The starting design is an antibody Fv set against a Bet v I/major latex protein domain-containing protein from Dioscorea.

Target: MVVGGFSEELKSSVSPARLWKAAVSHVHIMLPKISPQFVASMEIVQGDGGVGTIKVITFTHAIKELSVLKIHVDEVDEEKFHYKYSVVEGGNPNYESSSYKYKFEPSEDGGCLCKVSGEYKTIGDYEPTEQEKVLGKEGFLNTFMAIDAYLQANPNECA

Starting design: VH: QVQLVQSGAEVKKPGSSVKVSCKASGGSSGFIIYSWVRQAPGQGLEWMGGILLFLDTTNYAQKFQGRVTITADESTSTAYMELSSLRSEDTAVYYCARDSGVPSLGLSIWGQGTMVTVSS VL: DIQMTQSPSTLSASVGDRVTITCRASRDIKSFLAWYQQKPGKAPKLLIYLASDLASGVPSRFSGSGSGTEFTLTISSLQPDDFATYYCQQEYDVLQYTFGGGTKVEIK

Backbone model:
């Protein structure tokens, strides 16, 4: 079993509460709105947003090798803005598990210090290629940065 | 703000190739699509092709299929467009342009343009 | 690919006039339409995205409307800085963008 992942800290001018609403509590509304060319729909298929919630992302034809991503909410703390989810369908088939975390902290200028991370565990002693590691990390980070850029361009959204 | 700086003007003979560079002055995050758009003298804007950086996915307008190659070098933050088998009707200003990382927010960032003159 | 038809191709107007430019898509592009302004010798400048949303720094006299296949750009009171060529562009097919033929707004 090989364990790996990433950690990044990102600074945003968007407040923690706005980022939380767009990336967590209302992500199923926001993500298809923000990235409609890539995300056809996102639905909560089980739960109410708390721990145990299942969310399903359906991609457009622009994402040629993946049609569906299904996630399970592992941790959610609305007071501290901590969120963790695991991929349960559509992830790398050579991984036993993969998960992602957000932690949003206020910054001095009214924005957010965004602590984001991901973790994977492989099936057996499979060694992920550099491309597999980059794809997982960049897919997550690019999605987060798209949400952030949208909120900056649309200051009344998720207010 | 990210700036795009393109390589300088070129004068080319028919049948040759040109490769235009486009260097970004800032980091790139999100779903960045670089587009190459040309404009012949007195004419409108013509999309030639683009590259989605994250997936390294390219596509070209049918008119240019087989003659254009678009690439990117993430280590230098530079996109390239190469047009082969040049003809006089390829005389144009060639622009690179990109979005903010969210394509639905439009092509907000444009290079200054590169004049390519094809003459015999 | 998606064809974009702009009208008129040329429009003469005076300072203070209300100017309307139309753009028609060959298929439903929902609200995925952008408008650009271009002055001679310069790169295009983004004005409007998602059919109706103003880009940063664009004066409020510019507005966009429409969805589906029919879109308009309106300048409520034309200013000297607004004499330029305007292009629509569909954003629906992100790796197959297309532009309209352009509308040149000239001083009367």
């Amino acid at each position: 079993m090989v364990v790996g992942g990433f950690s990044e800290e990102l600074k945003s001018s968007v407040s923690p509460a706005r980022l939380w609403k767009a990336a967590v509590s209302h992500v199923h509304i926001m993500l298809p709105k923000i990235s409609p060319q890539f995300v056809a729909s996102m639905e909560i298929v089980q739960g109410d947003g708390g721990v145990g919630t299942i969310k399903v992302i359906t991609f457009t034809h622009a994402i040629k090798e993946l049609s569906v991503l299904k996630i399970h909410v592992d941790e959610v703390d609305e007071e501290k803005f901590h969120y963790k989810y695991s991929v349960v369908e559509g992830g790398n088939p050579n991984y036993e598990s993969s998960s992602y975390k957000y932690k949003f902290e206020p910054s001095e200028d009214g924005g957010c210090l965004c602590k984001v991370s991901g973790e994977y565990k492989t099936i057996g002693d499979y060694e992920p290629t550099e491309q597999e590691k980059v794809l997982g990390k960049e897919g997550f980070l690019n999605t987060f940065m798209a949400i952030d850029a949208y909120l900056q361009a649309n200051p009344n959204e998720c207010a | 703000q990210v700036q795009l700086v393109q390589s300088g003007a070129e004068v080319k003979k028919p049948g040759s190739s040109v490769k235009v560079s486009c260097k970004a002055s800032g980091g790139s995050s999100g779903f960045i699509i670089y587009s190459w758009v040309r404009q012949a003298p007195g004419q409108g804007l013509e999309w030639m092709g683009g590259i989605l950086l994250f997936l390294d996915t390219t596509n070209y307008a049918q008119k240019f299929q087989g003659r254009v190659t678009i690439t990117a070098d993430e280590s230098t933050s530079t996109a390239y467009m190469e047009l082969s088998s040049l003809r006089s009707e390829d005389t144009a200003v060639y622009y690179c342009a990109r979005d903010s990382g969210v394509p639905s927010l439009g092509l907000s960032i444009w290079g200054q343009g590169t004049m390519v003159t094809v003459s015999s | 690919d998606i064809q974009m038809t702009q009208s008129p191709s040329t429009l003469s107007a005076s300072v203070g006039d209300r100017v309307t430019i139309t753009c028609r898509a060959s298929r439903d592009i929902k609200s995925f339409l952008a408008w650009y302004q271009q002055k001679p010798g310069k790169a295009p400048k983004l004005l409007i995205y998602l059919a109706s949303d103003l880009a940063s720094g664009v004066p409020s006299r510019f507005s966009g409307s429409g969805s589906g296949t029919e879109f308009t750009l309106t300048i409520s009171s034309l200013q000297p800085d607004d004499f330029a060529t305007y292009y629509c562009q569909q954003e629906y097919d992100v790796l197959q963008y297309t532009f309209g033929g352009g509308t040149k707004v000239e001083i009367k």

H: and L: mark the binder's heavy and light chains, each numbered sequentially; unprefixed residues belong to the target. All complexes here are computer models, so structures and binding outcomes alike are predictions, not measurements.

The binder sits across a target loop and neighbouring helices. H:Phe31, H:Leu52, H:Pro103 and L:Val94 gather around Phe38 in that loop. H:Ser29, H:Phe54, H:Val102 and H:Leu105 rest on helical residues, while H:Gly30, H:Ser104 and L:Glu91 hydrogen-bond to Asn142, Ile34 and Gln37, respectively. Each step edits the parent sequence, meaning the best design so far.

## Step 1

Q: How does H:F31K/H:L52F alter recognition of the target?

A: Predicted recognition worsens greatly, and no reliable pose emerges. Both original residues touch Phe38, with H:Phe31 also reaching Asn142, Thr143 and Ala146. Lysine may bury a charge there, or the larger residue at H:52 may crowd the site.

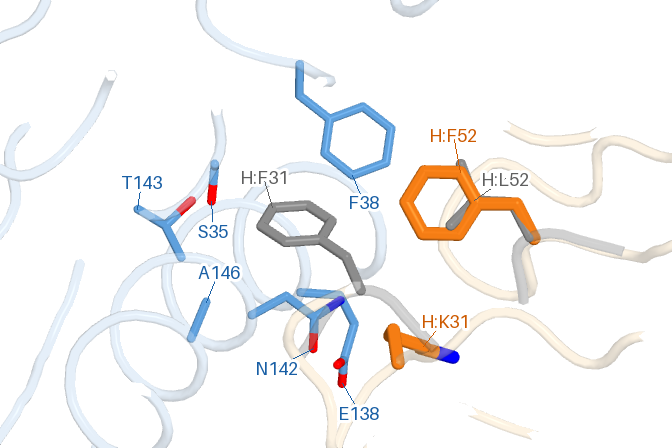
H:F31K/H:L52F laid onto the parent's pose near Phe38 and Asn142, with old side chains gray, new ones orange and target residues blue. Throughout, dashed lines are the polar contacts of just the one model drawn; the text follows the consensus of the predictions, so the two can differ.

## Step 2

Q: Is H:G30F/H:S104P a good or bad idea for binding?

A: A bad idea; predicted binding drops, and the pose is uncertain. In the parent, H:Gly30 bonds through its backbone to Asn142, and H:Ser104 bonds to the Ile34 backbone. Proline cannot donate a hydrogen bond, a plausible cost, though the edits are not separated.

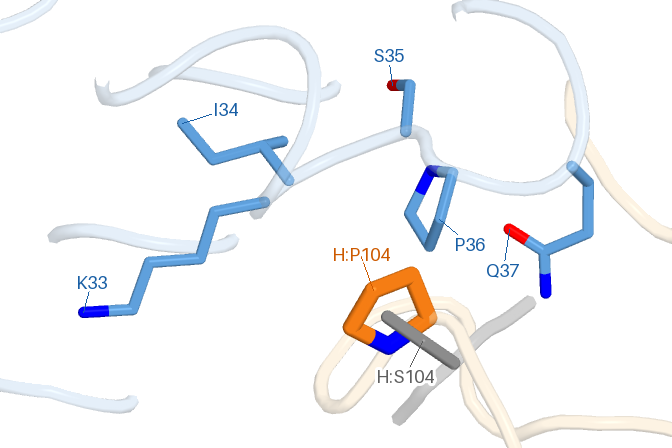
H:S104P beside Ile34, Ser35 and Pro36.

## Step 3

Q: Which binds more tightly, H:S104D/L:Y92I or the parent sequence?

A: The parent is predicted to, by far. The variant cannot be placed with confidence. Aspartate, like proline, lacks serine's donor hydroxyl and may fail to satisfy the Ile34 backbone. L:Tyr92 only grazes Gln37, but its replacement could also matter.

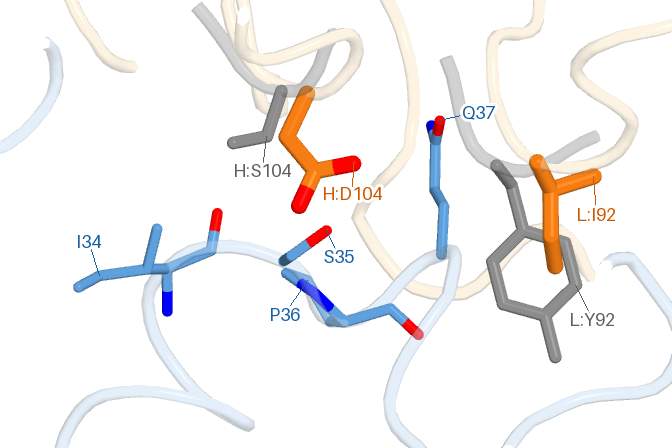
H:S104D/L:Y92I near Ile34 and Gln37.

## Step 4

Q: Is H:S29D/H:L52K a gain or a loss for binding?

A: Seemingly a large predicted loss, with no dependable pose. H:Ser29 lies against Met145 and H:Leu52 against Phe38. Both edits bring charge to greasy neighbours, which may poorly repay the cost of shedding water.

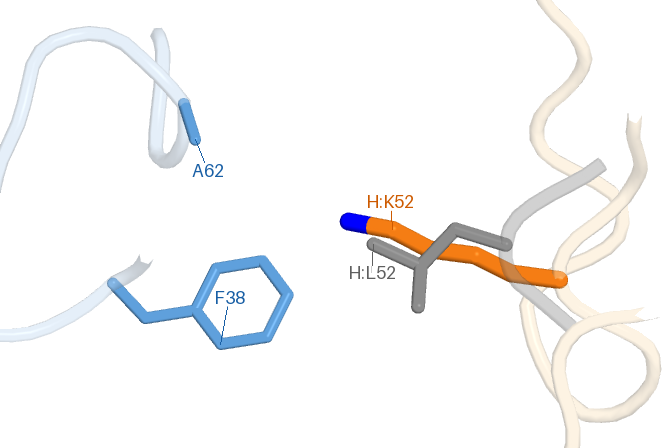
H:L52K laid onto the parent's pose near Phe38 and Ala62.

## Step 5

Q: What does H:F54M/L:F32L do to recognition?

A: Predicted recognition improves, and both edits enter the parent sequence. H:Met54 touches Asn142, where phenylalanine lay along Leu135, Glu138 and Gly139. In CDR-L1, L:Leu32 keeps the Pro36 contact but gives up Gln37. These contacts do not explain the gain or show which edit supplies it.

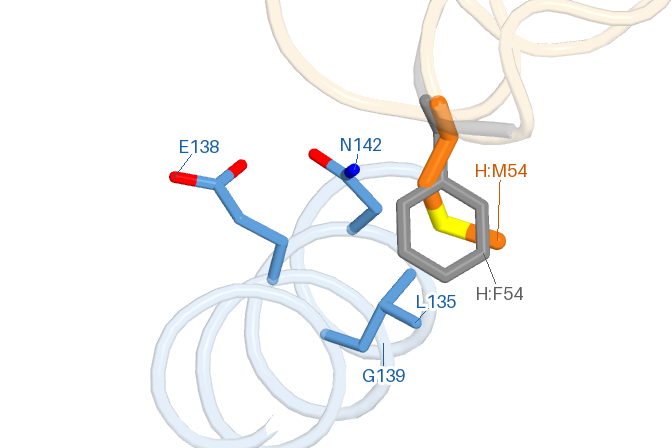
H:F54M near Leu135, Glu138, Gly139 and Asn142.

## Step 6

Q: Good idea or bad for binding: H:F31Q?

A: Bad; predicted binding falls sharply, leaving no trustworthy pose. H:Phe31 spans Phe38, Asn142 and Thr143. In this background, a flexible polar amide apparently cannot replace the ring's packing.

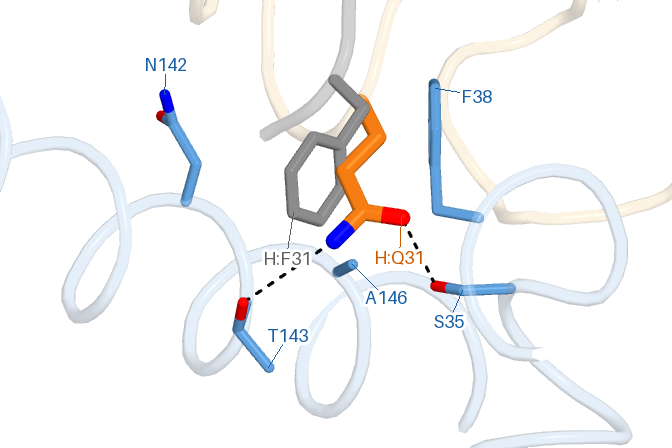
H:F31Q among Ser35, Phe38, Asn142 and Ala146.

## Step 7

Q: Compare H:F31N/H:G101W/H:P103T with the parent sequence: which holds the target more tightly?

A: The parent, by a wide predicted margin; the variant's placement is unresolved. H:Phe31 and H:Pro103, both partners of Phe38, are replaced together. Tryptophan may also be too bulky where H:Gly101 skims Ala146.

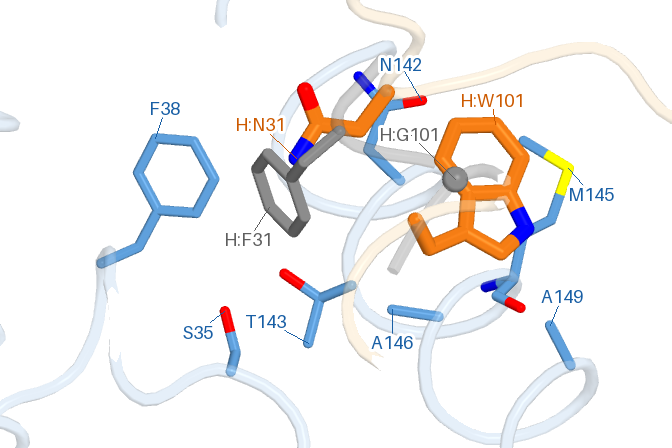
H:F31N/H:G101W near Phe38, Asn142 and Ala146.

## Step 8

Q: Does binding gain or lose with H:F31Q/H:I33M/H:M54F?

A: It gains in the model, and all three edits carry forward. H:Gln31 hydrogen-bonds to Ser35 and touches Phe38 and Ala146. The restored H:Phe54 adds Phe38 to its Asn142 contact, while H:33 goes from brushing Phe38 to having no lasting contact. H:Leu55 also gains Phe38, and H:Val102 gains Ala149.

H:F31Q alone fares much worse in step 6, so context matters. Perhaps H:Phe54 supplies aromatic packing that frees H:31 for a polar role, though H:I33M may contribute.

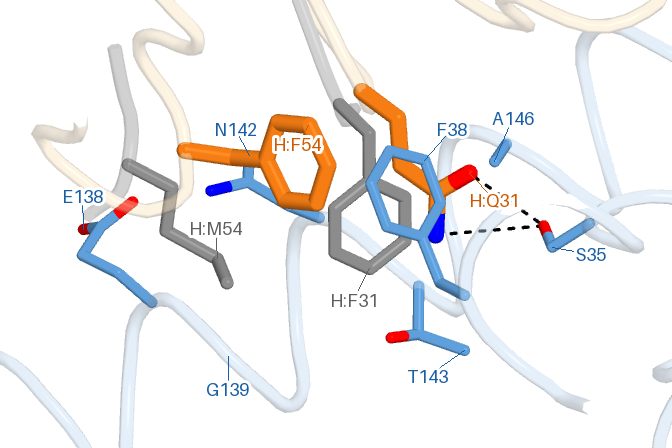
H:F31Q/H:M54F around Ser35, Phe38 and Asn142.

## Step 9

Q: How does recognition respond to H:L55S/H:G101R/L:Y97H?

A: It is predicted to worsen greatly, with no convincing pose. Serine is probably too small and polar to cover Phe38 and Ile63 as H:Leu55 does. Arginine adds bulk and charge near Ala146, and L:Tyr97, marginally touching Gln37, changes too. No single culprit is isolated.

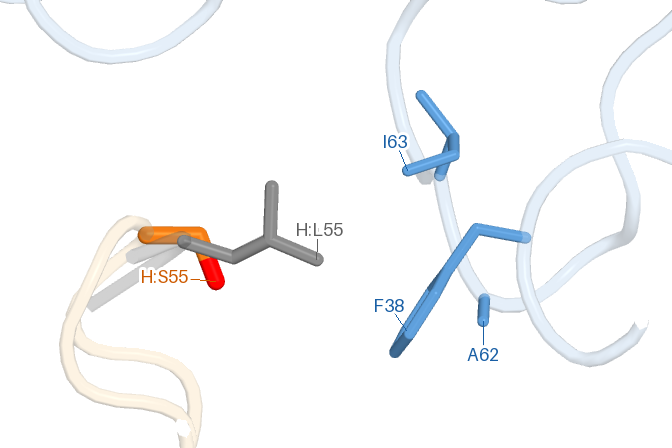
H:L55S laid onto the parent's pose near Phe38, Ala62 and Ile63.

## Step 10

Q: Would H:G30F/H:Q31V/H:L55F be a good or bad idea?

A: A bad one; predicted binding drops. H:Phe30 settles against Asn142 and Met145, and H:Phe55 keeps leucine's partners. However, H:Val31 loses glutamine's contacts, including the Ser35 bond, and H:Phe54 shifts from Phe38 and Asn142 to Leu135 and Glu138. Those changes may outweigh the added packing.

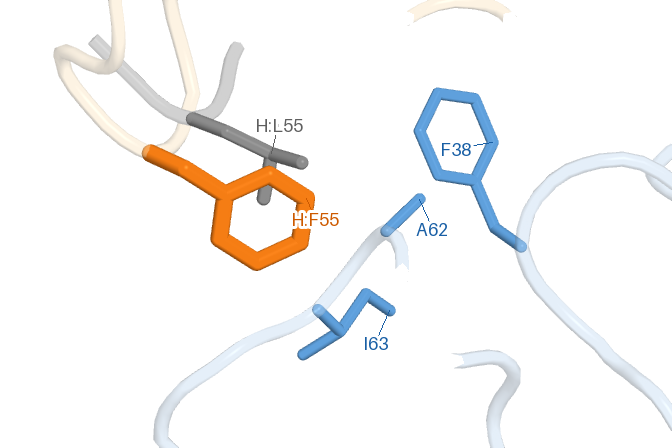
H:L55F beside Phe38, Ala62 and Ile63.

## Step 11

Q: Which is the tighter binder, H:G30F or the parent sequence?

A: Neither; their predicted binding looks equivalent, and the parent stays. Phenylalanine meets Leu141 and Met145, where glycine only skims the helix. H:Gln31 trades its Ser35 bond for a backbone bond to Asn142, and H:Glu74 approaches the like-charged Glu138. Gains and costs may cancel, suggesting that the accompanying edits drive the losses in steps 2 and 10.

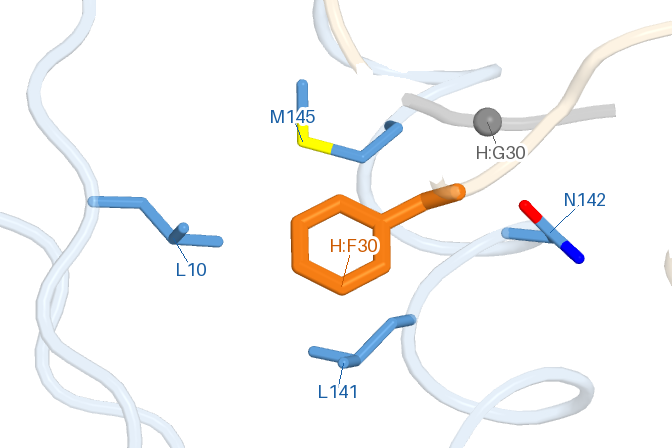
H:G30F near Leu141 and Met145, with the parent laid onto the new pose.

## Step 12

Q: Would you call L:Y49N/L:D93H a gain or a loss?

A: A large predicted loss, without a credible pose. Framework residue L:Tyr49 just reaches Asn154, and L:Asp93 just reaches His61. Such light contacts do not explain the result.

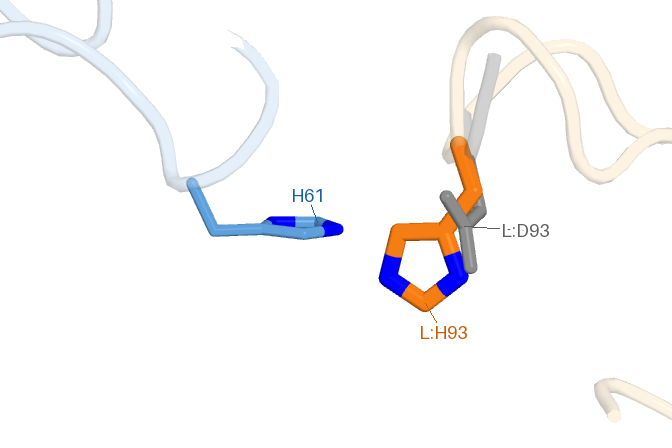
L:D93H laid onto the parent's pose beside His61.

## Step 13

Q: How does H:S29R affect recognition?

A: Predicted recognition improves, and the edit joins the parent sequence. Arginine retains the Met145 contact and forms a salt bridge with Glu8 on a target strand. Its length and positive charge probably suit this spot, consistent with the loss accompanying aspartate in step 4. Elsewhere, H:Leu105 gains Ala153, and H:Val102 exchanges Ala149 for Ser35.

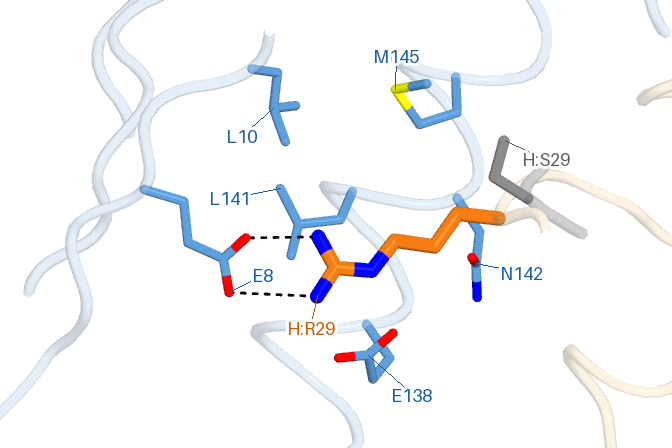
H:S29R near Glu8 and Met145.

## Step 14

Q: Is H:S28T/L:S52D good or bad for binding?

A: Neither, really. Predicted binding holds steady, and the edits are not kept. Neither position has a persistent target contact before or after, which probably explains the tolerance.

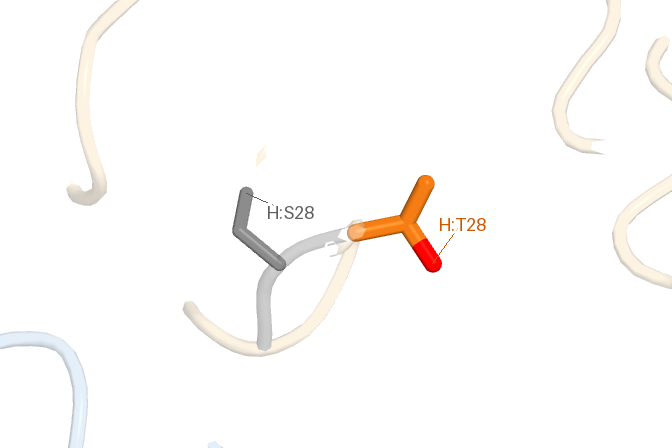
H:S28T, with no target residue close enough to draw.

## Step 15

Q: Between H:Q31H/H:F54Y/H:L105I and the parent sequence, which binds more tightly?

A: The parent, by far, in the prediction. H:His31 loses glutamine's Ser35 bond and packing, while H:Tyr54 leaves Phe38 for Glu138, keeping Asn142. H:Ile105 merely brushes Ala153, whereas leucine covers Ala149, Tyr150 and Ala153. Even these modest chemical changes appear to loosen several contacts together.

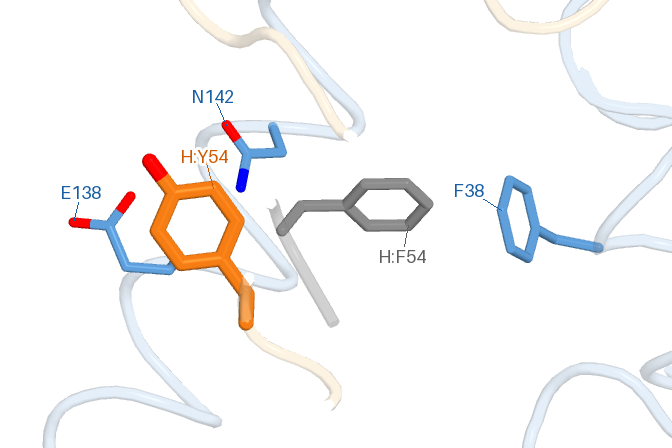
H:F54Y near Phe38, Glu138 and Asn142.

## Step 16

Q: Is H:G30N a gain or a loss?

A: Seemingly a loss in predicted binding. Asparagine touches Met145, but the backbone bond that H:Gly30 makes to Asn142 in this parent disappears, as does the H:Leu55 contact with Phe38. Since phenylalanine is tolerated in step 11, size alone is an unlikely cause; asparagine may offer too little hydrophobic packing in compensation.

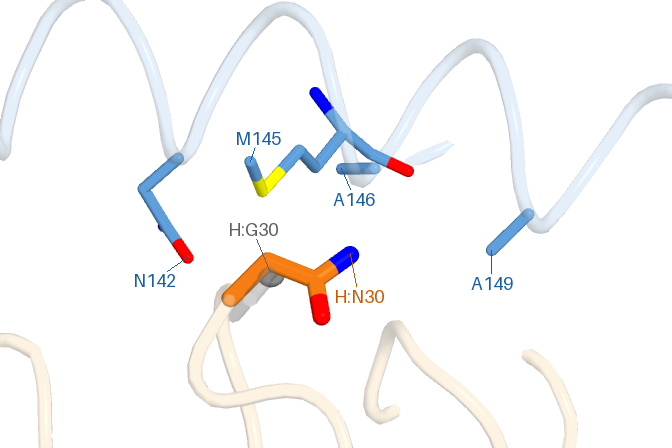
H:G30N near Asn142 and Met145.

## Step 17

Q: How does H:P103N/L:L95F change recognition?

A: Predicted recognition worsens greatly. H:Asn103 gives up proline's Phe38 contact and only grazes Ile34, while H:Val102 loses Ile34, Ser35 and Ala146. L:Phe95 engages His61 and Ala62 more than leucine does, evidently without making up the difference. Losing proline's rigidity may reshape CDR-H3, or the new ring may shift the binder.

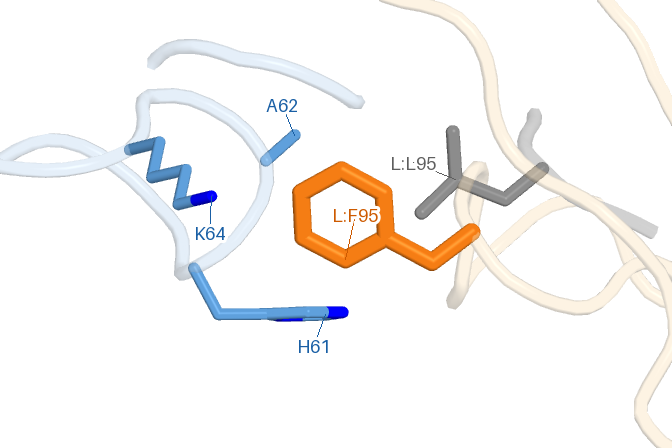
L:L95F beside His61, Ala62 and Lys64.

## The resulting design

The best design is that of step 13, with a confidently modelled interface and far better predicted binding than the start. It carries H:S29R/H:F31Q/H:I33M/L:F32L, with H:54 back at phenylalanine.

Final design: VH: QVQLVQSGAEVKKPGSSVKVSCKASGGSRGQIMYSWVRQAPGQGLEWMGGILLFLDTTNYAQKFQGRVTITADESTSTAYMELSSLRSEDTAVYYCARDSGVPSLGLSIWGQGTMVTVSS VL: DIQMTQSPSTLSASVGDRVTITCRASRDIKSLLAWYQQKPGKAPKLLIYLASDLASGVPSRFSGSGSGTEFTLTISSLQPDDFATYYCQQEYDVLQYTFGGGTKVEIK

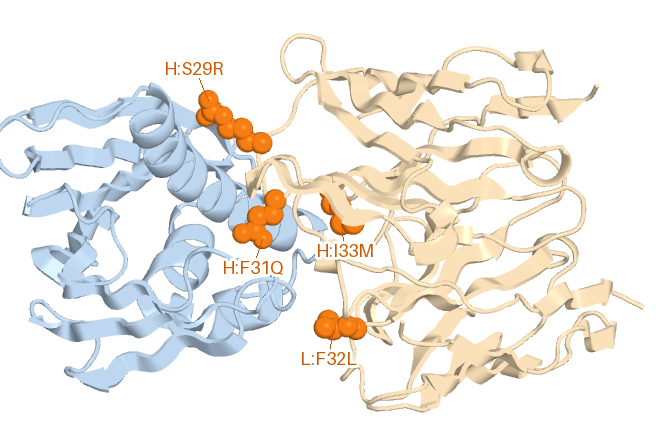
The final complex, with the target pale blue, the binder pale orange and side chains that differ from the start as orange spheres.

## What this target wants

The predictions favor a largely hydrophobic collar around Phe38, formed by H:Leu52, H:Phe54, H:Leu55, H:Pro103 and L:Val94. Further nonpolar side chains cover nearby surfaces: H:Val102 at Ile34 and Ala146, H:Leu105 at Ala149, Tyr150 and Ala153, and L:Leu32 at Pro36.

They also favor well-placed polar partners: a long positive side chain at H:29 for Glu8, a small hydroxyl at H:104 for the Ile34 backbone, and glutamine at H:31 for Ser35, when accompanied by H:Met33 and H:Phe54. Hydrogen bonds from the H:Gly30 backbone to Asn142, L:Glu91 to Gln37 and L:Tyr49 to Asn154 complete the interface.

The models argue against asparagine at H:30 and against H:F31Q without its companion edits. More tentatively, because these edits come in combinations, they disfavor charged or small polar replacements in the Phe38 collar, bulk at H:101, and losing the hydroxyl at H:104.